# A minibinder against the surface loops of a phosphoesterase

The surface this binder covers, on a phosphoesterase from Thermodesulfobacteriota, is made mostly of loops, bordered by a strand and a helix.

Target sequence, possibly one domain of the protein: MKKIAVLSDTHFNTLSEATALVEHLLTSCFSSVDAVIHAGDLVHPELGLLFDGLPFYSVQGNMDCSQPGVPLQRILTIESWRIGVVHGWGPKDDLEQRMLEHFAPAHLDCLIYGHSHHPICHRVGGILVVNPGSAADRRSEPWHSVALLHVGETLEAEIINIDAL

Starting binder, 65 residues: LNGMSTDDFYAIYEKHKAEAKKMSREEVRAKGRRLFSEFFRERGLPISEEELQWLIDQYELLFFQ

A model of the two together, with the target as the first chain:
């Protein structure tokens, strides 16, 4: 069984704030994770370095305009599960549907996206759909959030309220 | 993206995707080159060949995963 940390839209004001939060997460809800997926809007391009050498898979978001080596989307295979990662684009209305339609030819088991800052964890037509929300900028959400992906014989995820940690 | 936002990139993709879905990989890459070159030229923004190839690679991946 693998545990995968899932973040998105980490709009921290400073790298110092990002460092403090990531250290807290790594000693709490992200303790013993095997890898990190970031669905874009890192804002601080060095964010991945804060995860202590863990494999770090990111995609570019709207605020990430200086990292040509970071792809706009990915399809990862973890324990034979096909996991699509994209930040998301366009209007936030029907965003989930548009991302699912975009990836339909890829036959995903899981879709991870961001952009809306709205946490999502549910299944659509057998596909596990996850938006971790934002650890830094909750907008109108009641709390800041991240997600955990549990990868083994089954594929499951959970949204974590990080204000309660 | 060197002066092109991801919103700009996806606006180009959305505008042209119906036609591009009918194209071969080579045709999509050629179209991407024209569209991105035009974007930078119209705005007086510089782009290197290496940067342009990266954008074309990302554009192709949207159609041919």

On the target, the loops contribute Q60–N62, S66–Q73 and H87–W89, the strand I75, and the helix H102, F103 and A106. All structures and binding outcomes here are predictions from a model, not measurements. Every change is in the binder, and each mutant is compared with the parent, the best design so far. The starting design has no reliable pose on the target.

## D7→Q and Y10→R

Two residues of helix 1 change, neither with defined contacts, removing a negative charge and adding a positive one. Predicted binding is reduced. There is still no dependable pose to explain why.

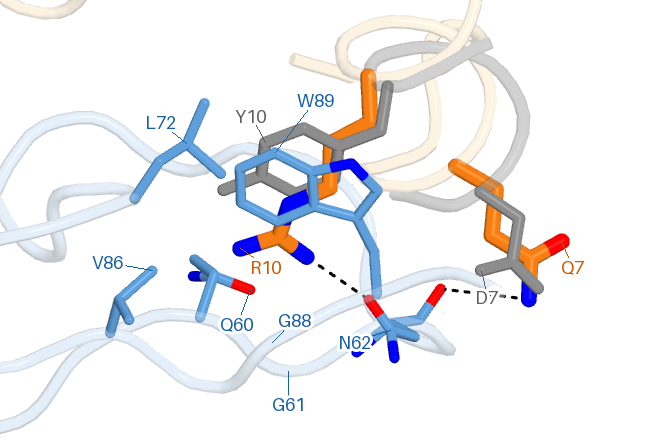
D7→Q and Y10→R near target N62, L72 and W89, with old side chains gray, new ones orange and target residues blue. Dashes in these pictures mark polar contacts in a single prediction; some don't hold up in repeat predictions, and the text doesn't count them.

## D7→E and Y13→I

Again in the unplaced helix 1, an acid lengthens and a ring becomes a branched aliphatic. The pair is predicted to weaken binding, and the binder's position remains uncertain.

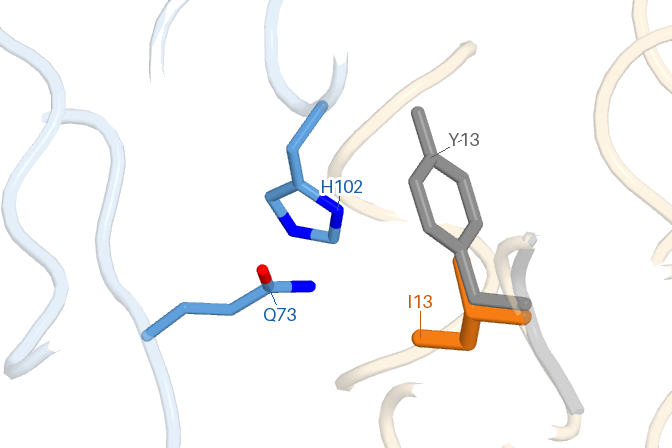
Y13→I near target Q73 and H102, with the old binder laid onto the new pose.

## T6→I, Y10→F and Y59→F

Three residues without known partners each lose a hydroxyl, two in helix 1 and one in helix 3. Predicted binding is essentially unchanged, so the parent stays. A pose does emerge, with I6 against target G61, N62 and L72, F10 against target L72 and W89, and F59 making no lasting contact.

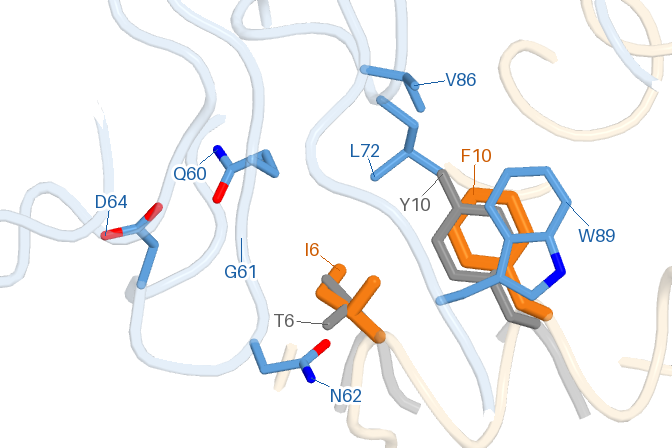
T6→I and Y10→F near target G61, N62, L72 and W89.

## T6→Y, D7→E and Y10→F

Still from the starting design, position 6 gains a ring while D7 lengthens and Y10 loses its hydroxyl. This is predicted to strengthen binding, and the mutant becomes the parent.

Y6 lies against target G61, N62, L72, H87, G88 and W89, and hydrogen-bonds to the G88 backbone. F10 meets target L72 and W89, while E7 only grazes target N62 and H115. Tyrosine plausibly suits these loops because glycines leave backbone exposed for both its flat ring and its hydroxyl, though none of the changes is tested alone.

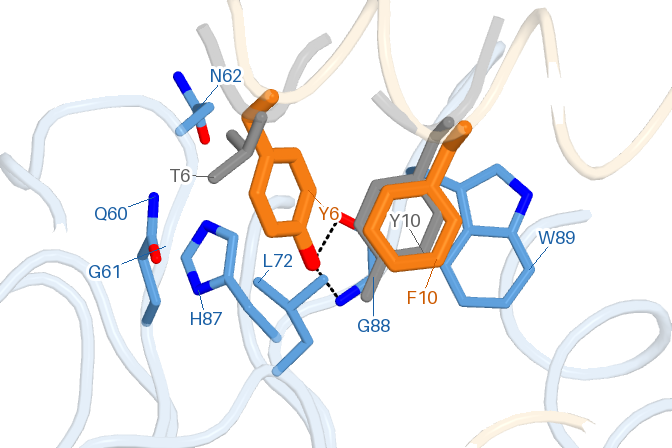
T6→Y and Y10→F near target G61, L72, G88 and W89.

## F10→Y and Y13→G

F10 rests on target L72 and W89, and Y13 on target W89 and H102, with a hydrogen bond to the histidine. Predicted binding is sharply reduced. The pose is lost, perhaps because glycine removes a ring and destabilizes the helix, or because a hydroxyl at position 10 fits poorly among nonpolar neighbors.

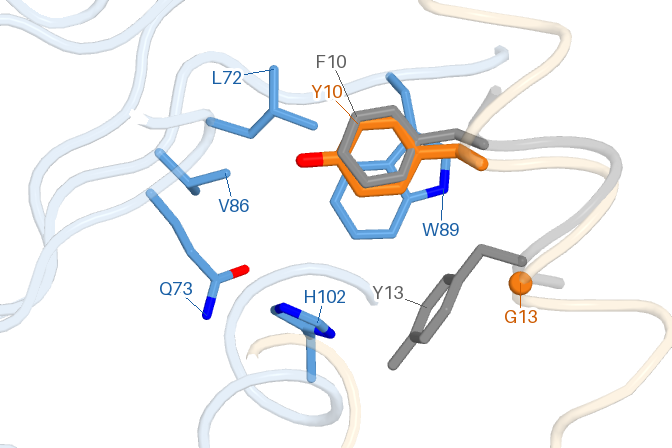
F10→Y and Y13→G near target L72, W89 and H102.

## Y6→I and L61→F

Y6 spans the target's loops from G61 to W89, whereas L61, in helix 3, merely brushes target Q73. The changes are expected to hurt. No clear pose survives; isoleucine could not supply the bond to target G88, which may be part of the cost.

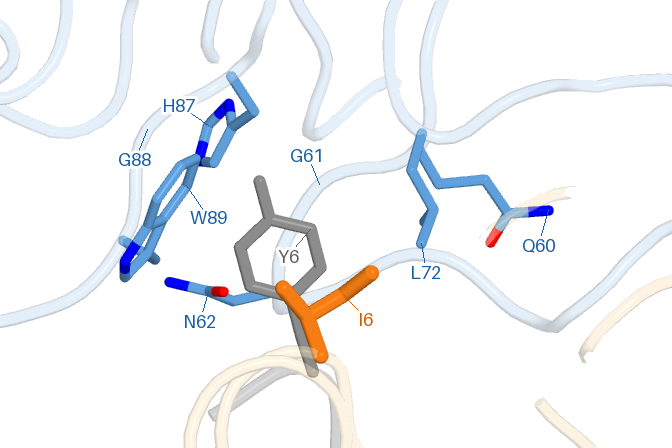
Y6→I near target G61, N62, G88 and W89.

## E7→K and E14→Q

E7 sits at the fringe by target N62 and H115, and E14 touches and hydrogen-bonds to target W89. Replacing both acids is predicted to diminish binding. The docking becomes uncertain, leaving it open whether the shift in charge or a poorer partner for the indole NH matters.

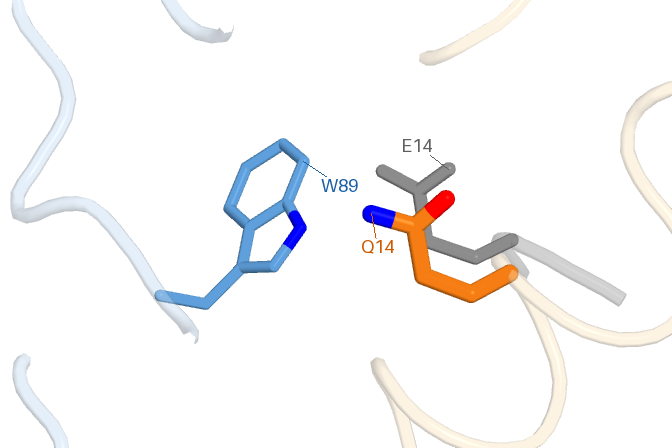
E14→Q beside target W89.

## Y6→R and Q58→N

Y6 bonds to the backbone of target G88, and Q58, in helix 3, lies on target L72 and bonds to its backbone. This mutant is predicted to be harmful. It has no settled pose, but a flexible, charged arginine seems a poor substitute for the ring, and asparagine has less reach.

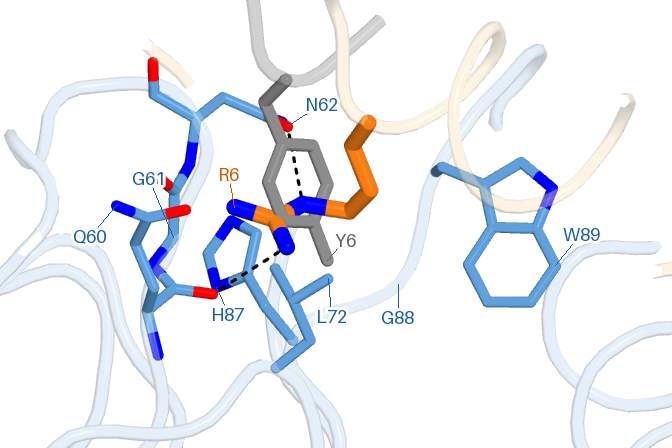
Y6→R near target N62, L72, G88 and W89.

## L1→F and F10→I

The terminal L1 skims target S66, while F10 sits on target L72 and W89. Predicted binding is reduced.

F1 now packs against target S66, and helix 3 gains contacts with target P68, G69 and P71. However, I10 keeps only target W89, and Y6 loses its packing on target H87, G88 and W89. The ring at position 10 may therefore help seat its neighbor.

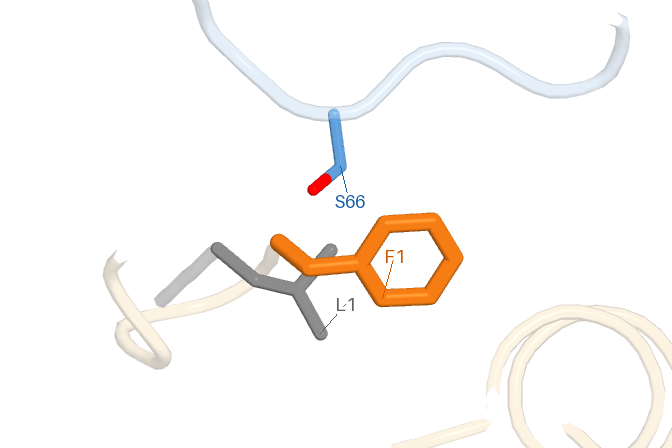
L1→F beside target S66.

## F10→A and L62→V

F10 covers target L72 and W89, and L62, in helix 3, covers target Q73 and H102. Shortening both is predicted to weaken binding. The binder no longer docks convincingly, probably for want of nonpolar contact.

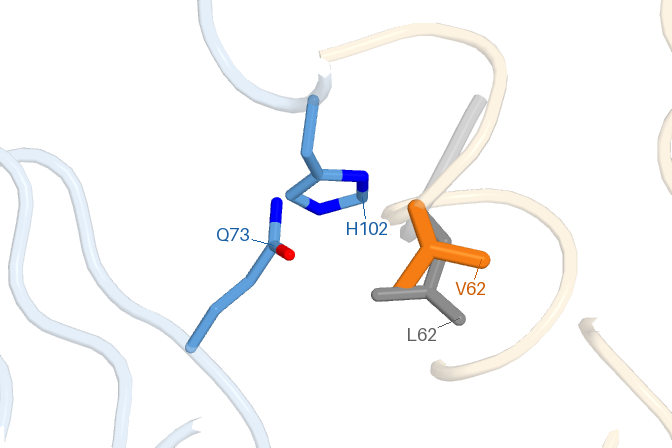
L62→V near target Q73 and H102.

## F10→H and Y13→I

Both original rings touch target W89, with F10 also on target L72 and Y13 on target H102. The changes are expected to hurt badly. No trustworthy pose remains, consistent with histidine being too polar here or isoleucine failing to replace a broad ring.

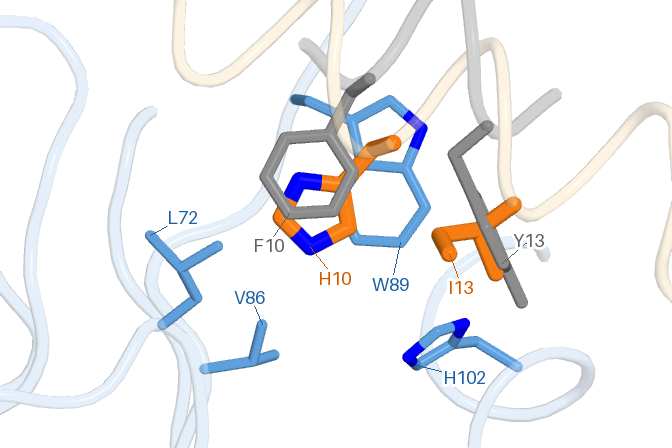
F10→H and Y13→I near target L72, W89 and H102.

## W54→V, Q58→M and L61→S

Along helix 3, W54 lies on target S66, Q58 bonds to the target L72 backbone, and L61 grazes target Q73. Predicted binding is reduced, and the pose becomes unreliable. Methionine cannot reproduce the amide's hydrogen bond and valine offers much less surface, so either could contribute.

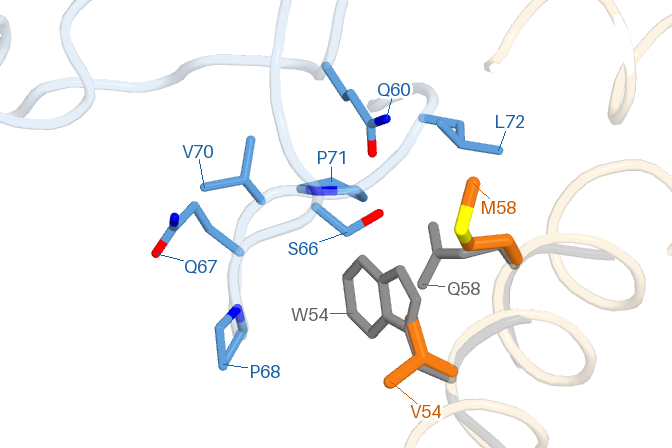
W54→V and Q58→M near target S66, P68 and L72, with the mutant laid onto the parent's pose.

## Y6→T, L62→M and Q65→P

Y6 reaches across to target G88 and W89, L62 touches target Q73 and H102, and the terminal Q65 touches target I75. Together the changes are predicted to be harmless but no better, and the parent is retained.

T6 only skims target Q60–N62 and L72, and P65 makes no stable contact. M62 lies on target W89 and H102, and the backbone of binder M4 bonds to target S66. Meanwhile Y13 leaves target H102 and W54 leaves target S66. Gains may be offsetting losses, so tyrosine at position 6 is not indispensable in every setting.

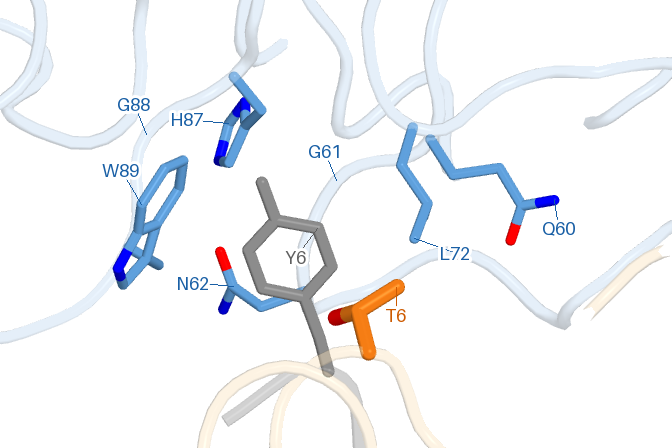
Y6→T near target Q60, G61, N62 and L72.

## Y13→W and Q65→E

Y13 contacts target W89 and H102, and Q65 contacts target I75. A larger ring and a new charge are predicted to diminish binding greatly. With no credible pose, crowding by the indole and a charge near the target's isoleucine are only guesses.

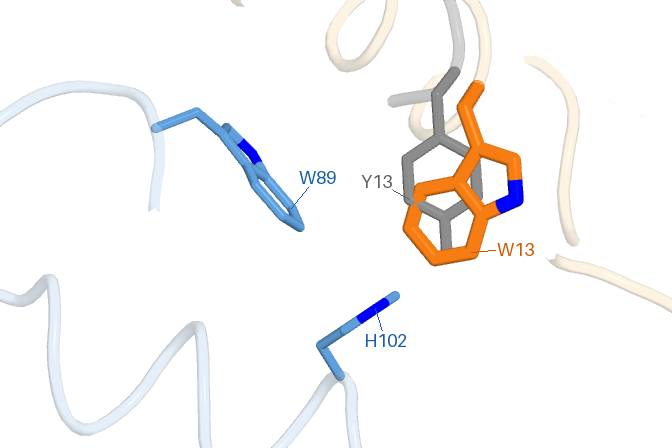
Y13→W near target W89 and H102.

## E51→Y and L62→M

In helix 3, E51 has no consistent partner, and L62 rests on target Q73 and H102. The pair is predicted to boost binding substantially and gives the new parent.

Y51 hydrogen-bonds to target S66 and packs on S66 and P68, while M62 reaches target W89 and H102. W54 moves from target S66 to Q67 and P68, the L61 backbone bonds to target Q73, and Y13 gives up target H102. Aromatic rings pack well on proline, and flexible methionine adapts well to rings, so both changes make chemical sense. Their shares of the gain cannot be separated.

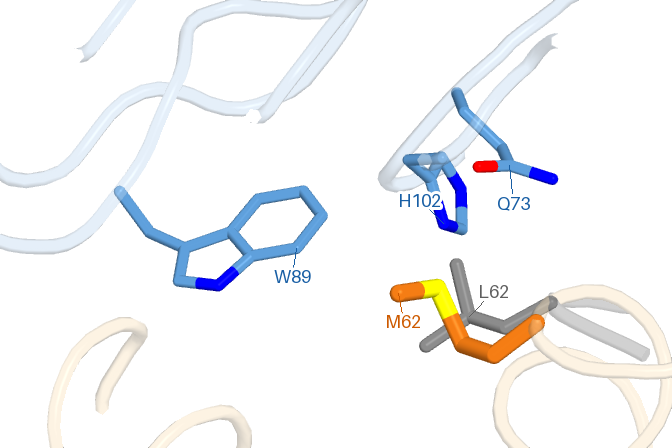
L62→M near target Q73, W89 and H102.

## Y6→G and Q58→N

In this parent Y6 covers target Q60–N62, L72 and H87–W89, and Q58 touches target P71 and L72. Predicted binding is greatly reduced.

N58 keeps the bond to the target L72 backbone but loses P71. The binder backbone finds new hydrogen bonds, from G6 to target D64, E7 to target N62, and M4 to target Q60 and S66. These apparently cannot repay the lost packing, which includes Y51 on target P68 and W54 on target Q67.

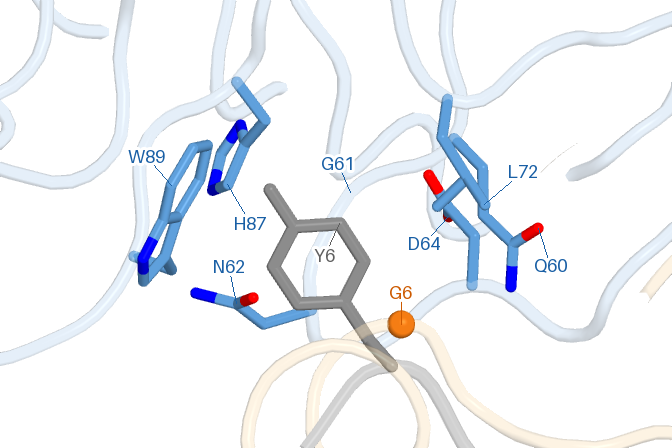
Y6→G near target N62, D64, L72 and W89.

## F10→W, E14→D and L61→K

F10 sits on target L72 and W89, E14 bonds to target W89, and L61 bonds through its backbone to target Q73. This combination is predicted to be very harmful. The pose dissolves; tryptophan may be too bulky and aspartate too short, while lysine's role is unknown.

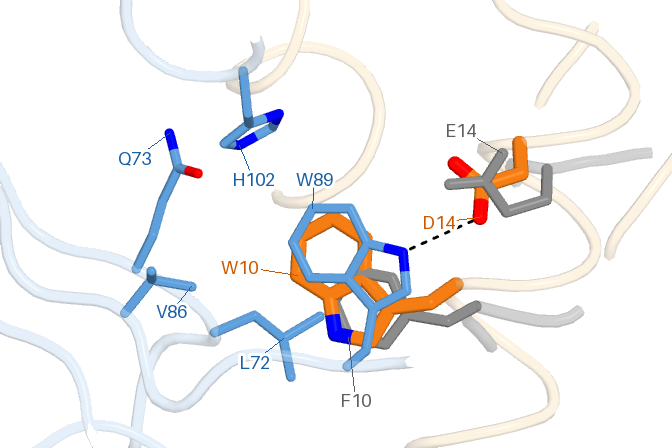
F10→W and E14→D near target L72 and W89.

## F10→M, W54→T and Q65→F

F10 touches target L72 and W89, W54 touches target Q67 and P68, and Q65 now bonds to target H102 and lies on F103. The mutant is predicted to weaken binding.

M10 keeps the same partners, F65 spreads over target I75, H102, F103, P105 and A106, and Y13 regains its bond to target H102. But T54 loses steady contact, and Y51 loses target P68 and its bond to S66. That suggests W54 supports Y51, although the loss of Q65's hydrogen bonding could also count.

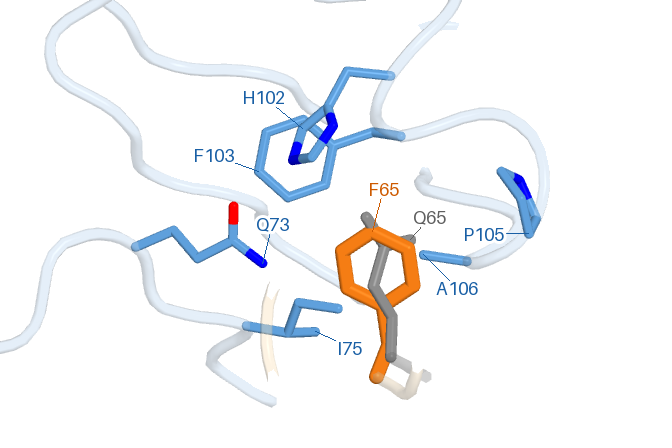
Q65→F near target I75, H102, F103 and A106.

## L1→M and M4→I

In the N-terminal loop, L1 has no persistent contact and M4 just brushes target S66. Predicted binding is improved, and both changes are kept. M1 and I4 touch no more than their predecessors, so the contacts do not explain the gain.

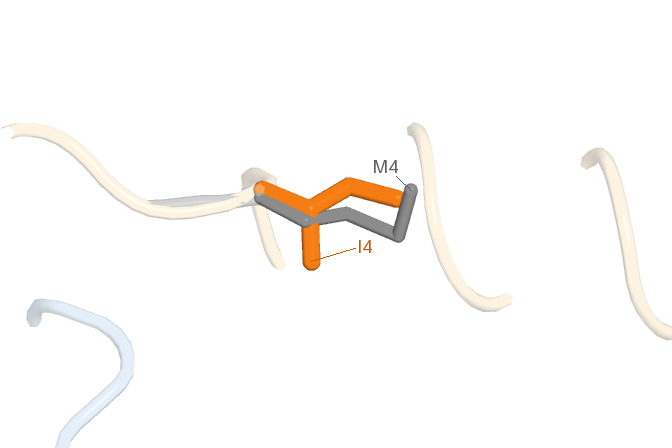
M4→I, with no target residue close enough to be drawn.

## What this target wants from a binder

The last mutant is the best design, with a confidently modelled interface and predicted binding far better than at the start. It carries L1→M, M4→I, T6→Y, D7→E, Y10→F, E51→Y and L62→M.

Final binder: MNGISYEDFFAIYEKHKAEAKKMSREEVRAKGRRLFSEFFRERGLPISEEYLQWLIDQYELMFFQ

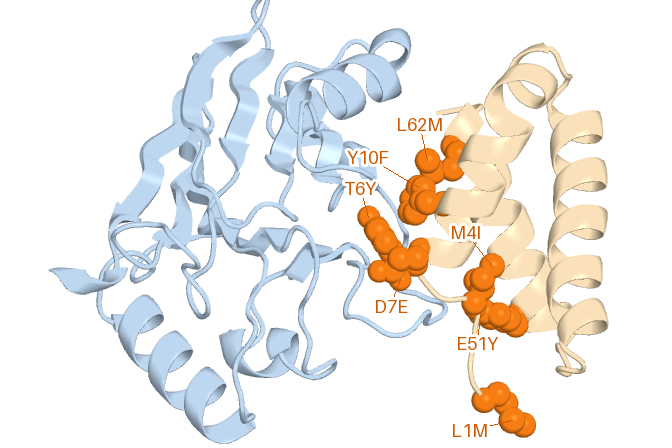
The final complex, with the target pale blue, the binder pale orange and the side chains that differ from the start as orange spheres.

On helix 1, the predictions favor aromatic rings around target L72 and W89. Y6 covers the glycine-containing loops and bonds to the target G88 backbone, F9 and F10 lie on target L72, and F10 and Y13 meet target W89. E14 provides a long acceptor for that tryptophan.

On helix 3, they favor the rings of Y51 and W54 over target S66–P68, an amide at position 58 for the target L72 backbone, and flexible, nonpolar M62 against target W89 and H102. The L61 backbone bonds to target Q73, and just beyond the helix, polar Q65 bonds to target H102.

Since the changes always come in groups, these preferences are inferences. The predictions argue against making position 10 smaller, larger or more polar, replacing Y13, shrinking W54 or putting glycine in helix 1. They also discourage trading the packing on the target's loops for extra contacts at the binder's ends.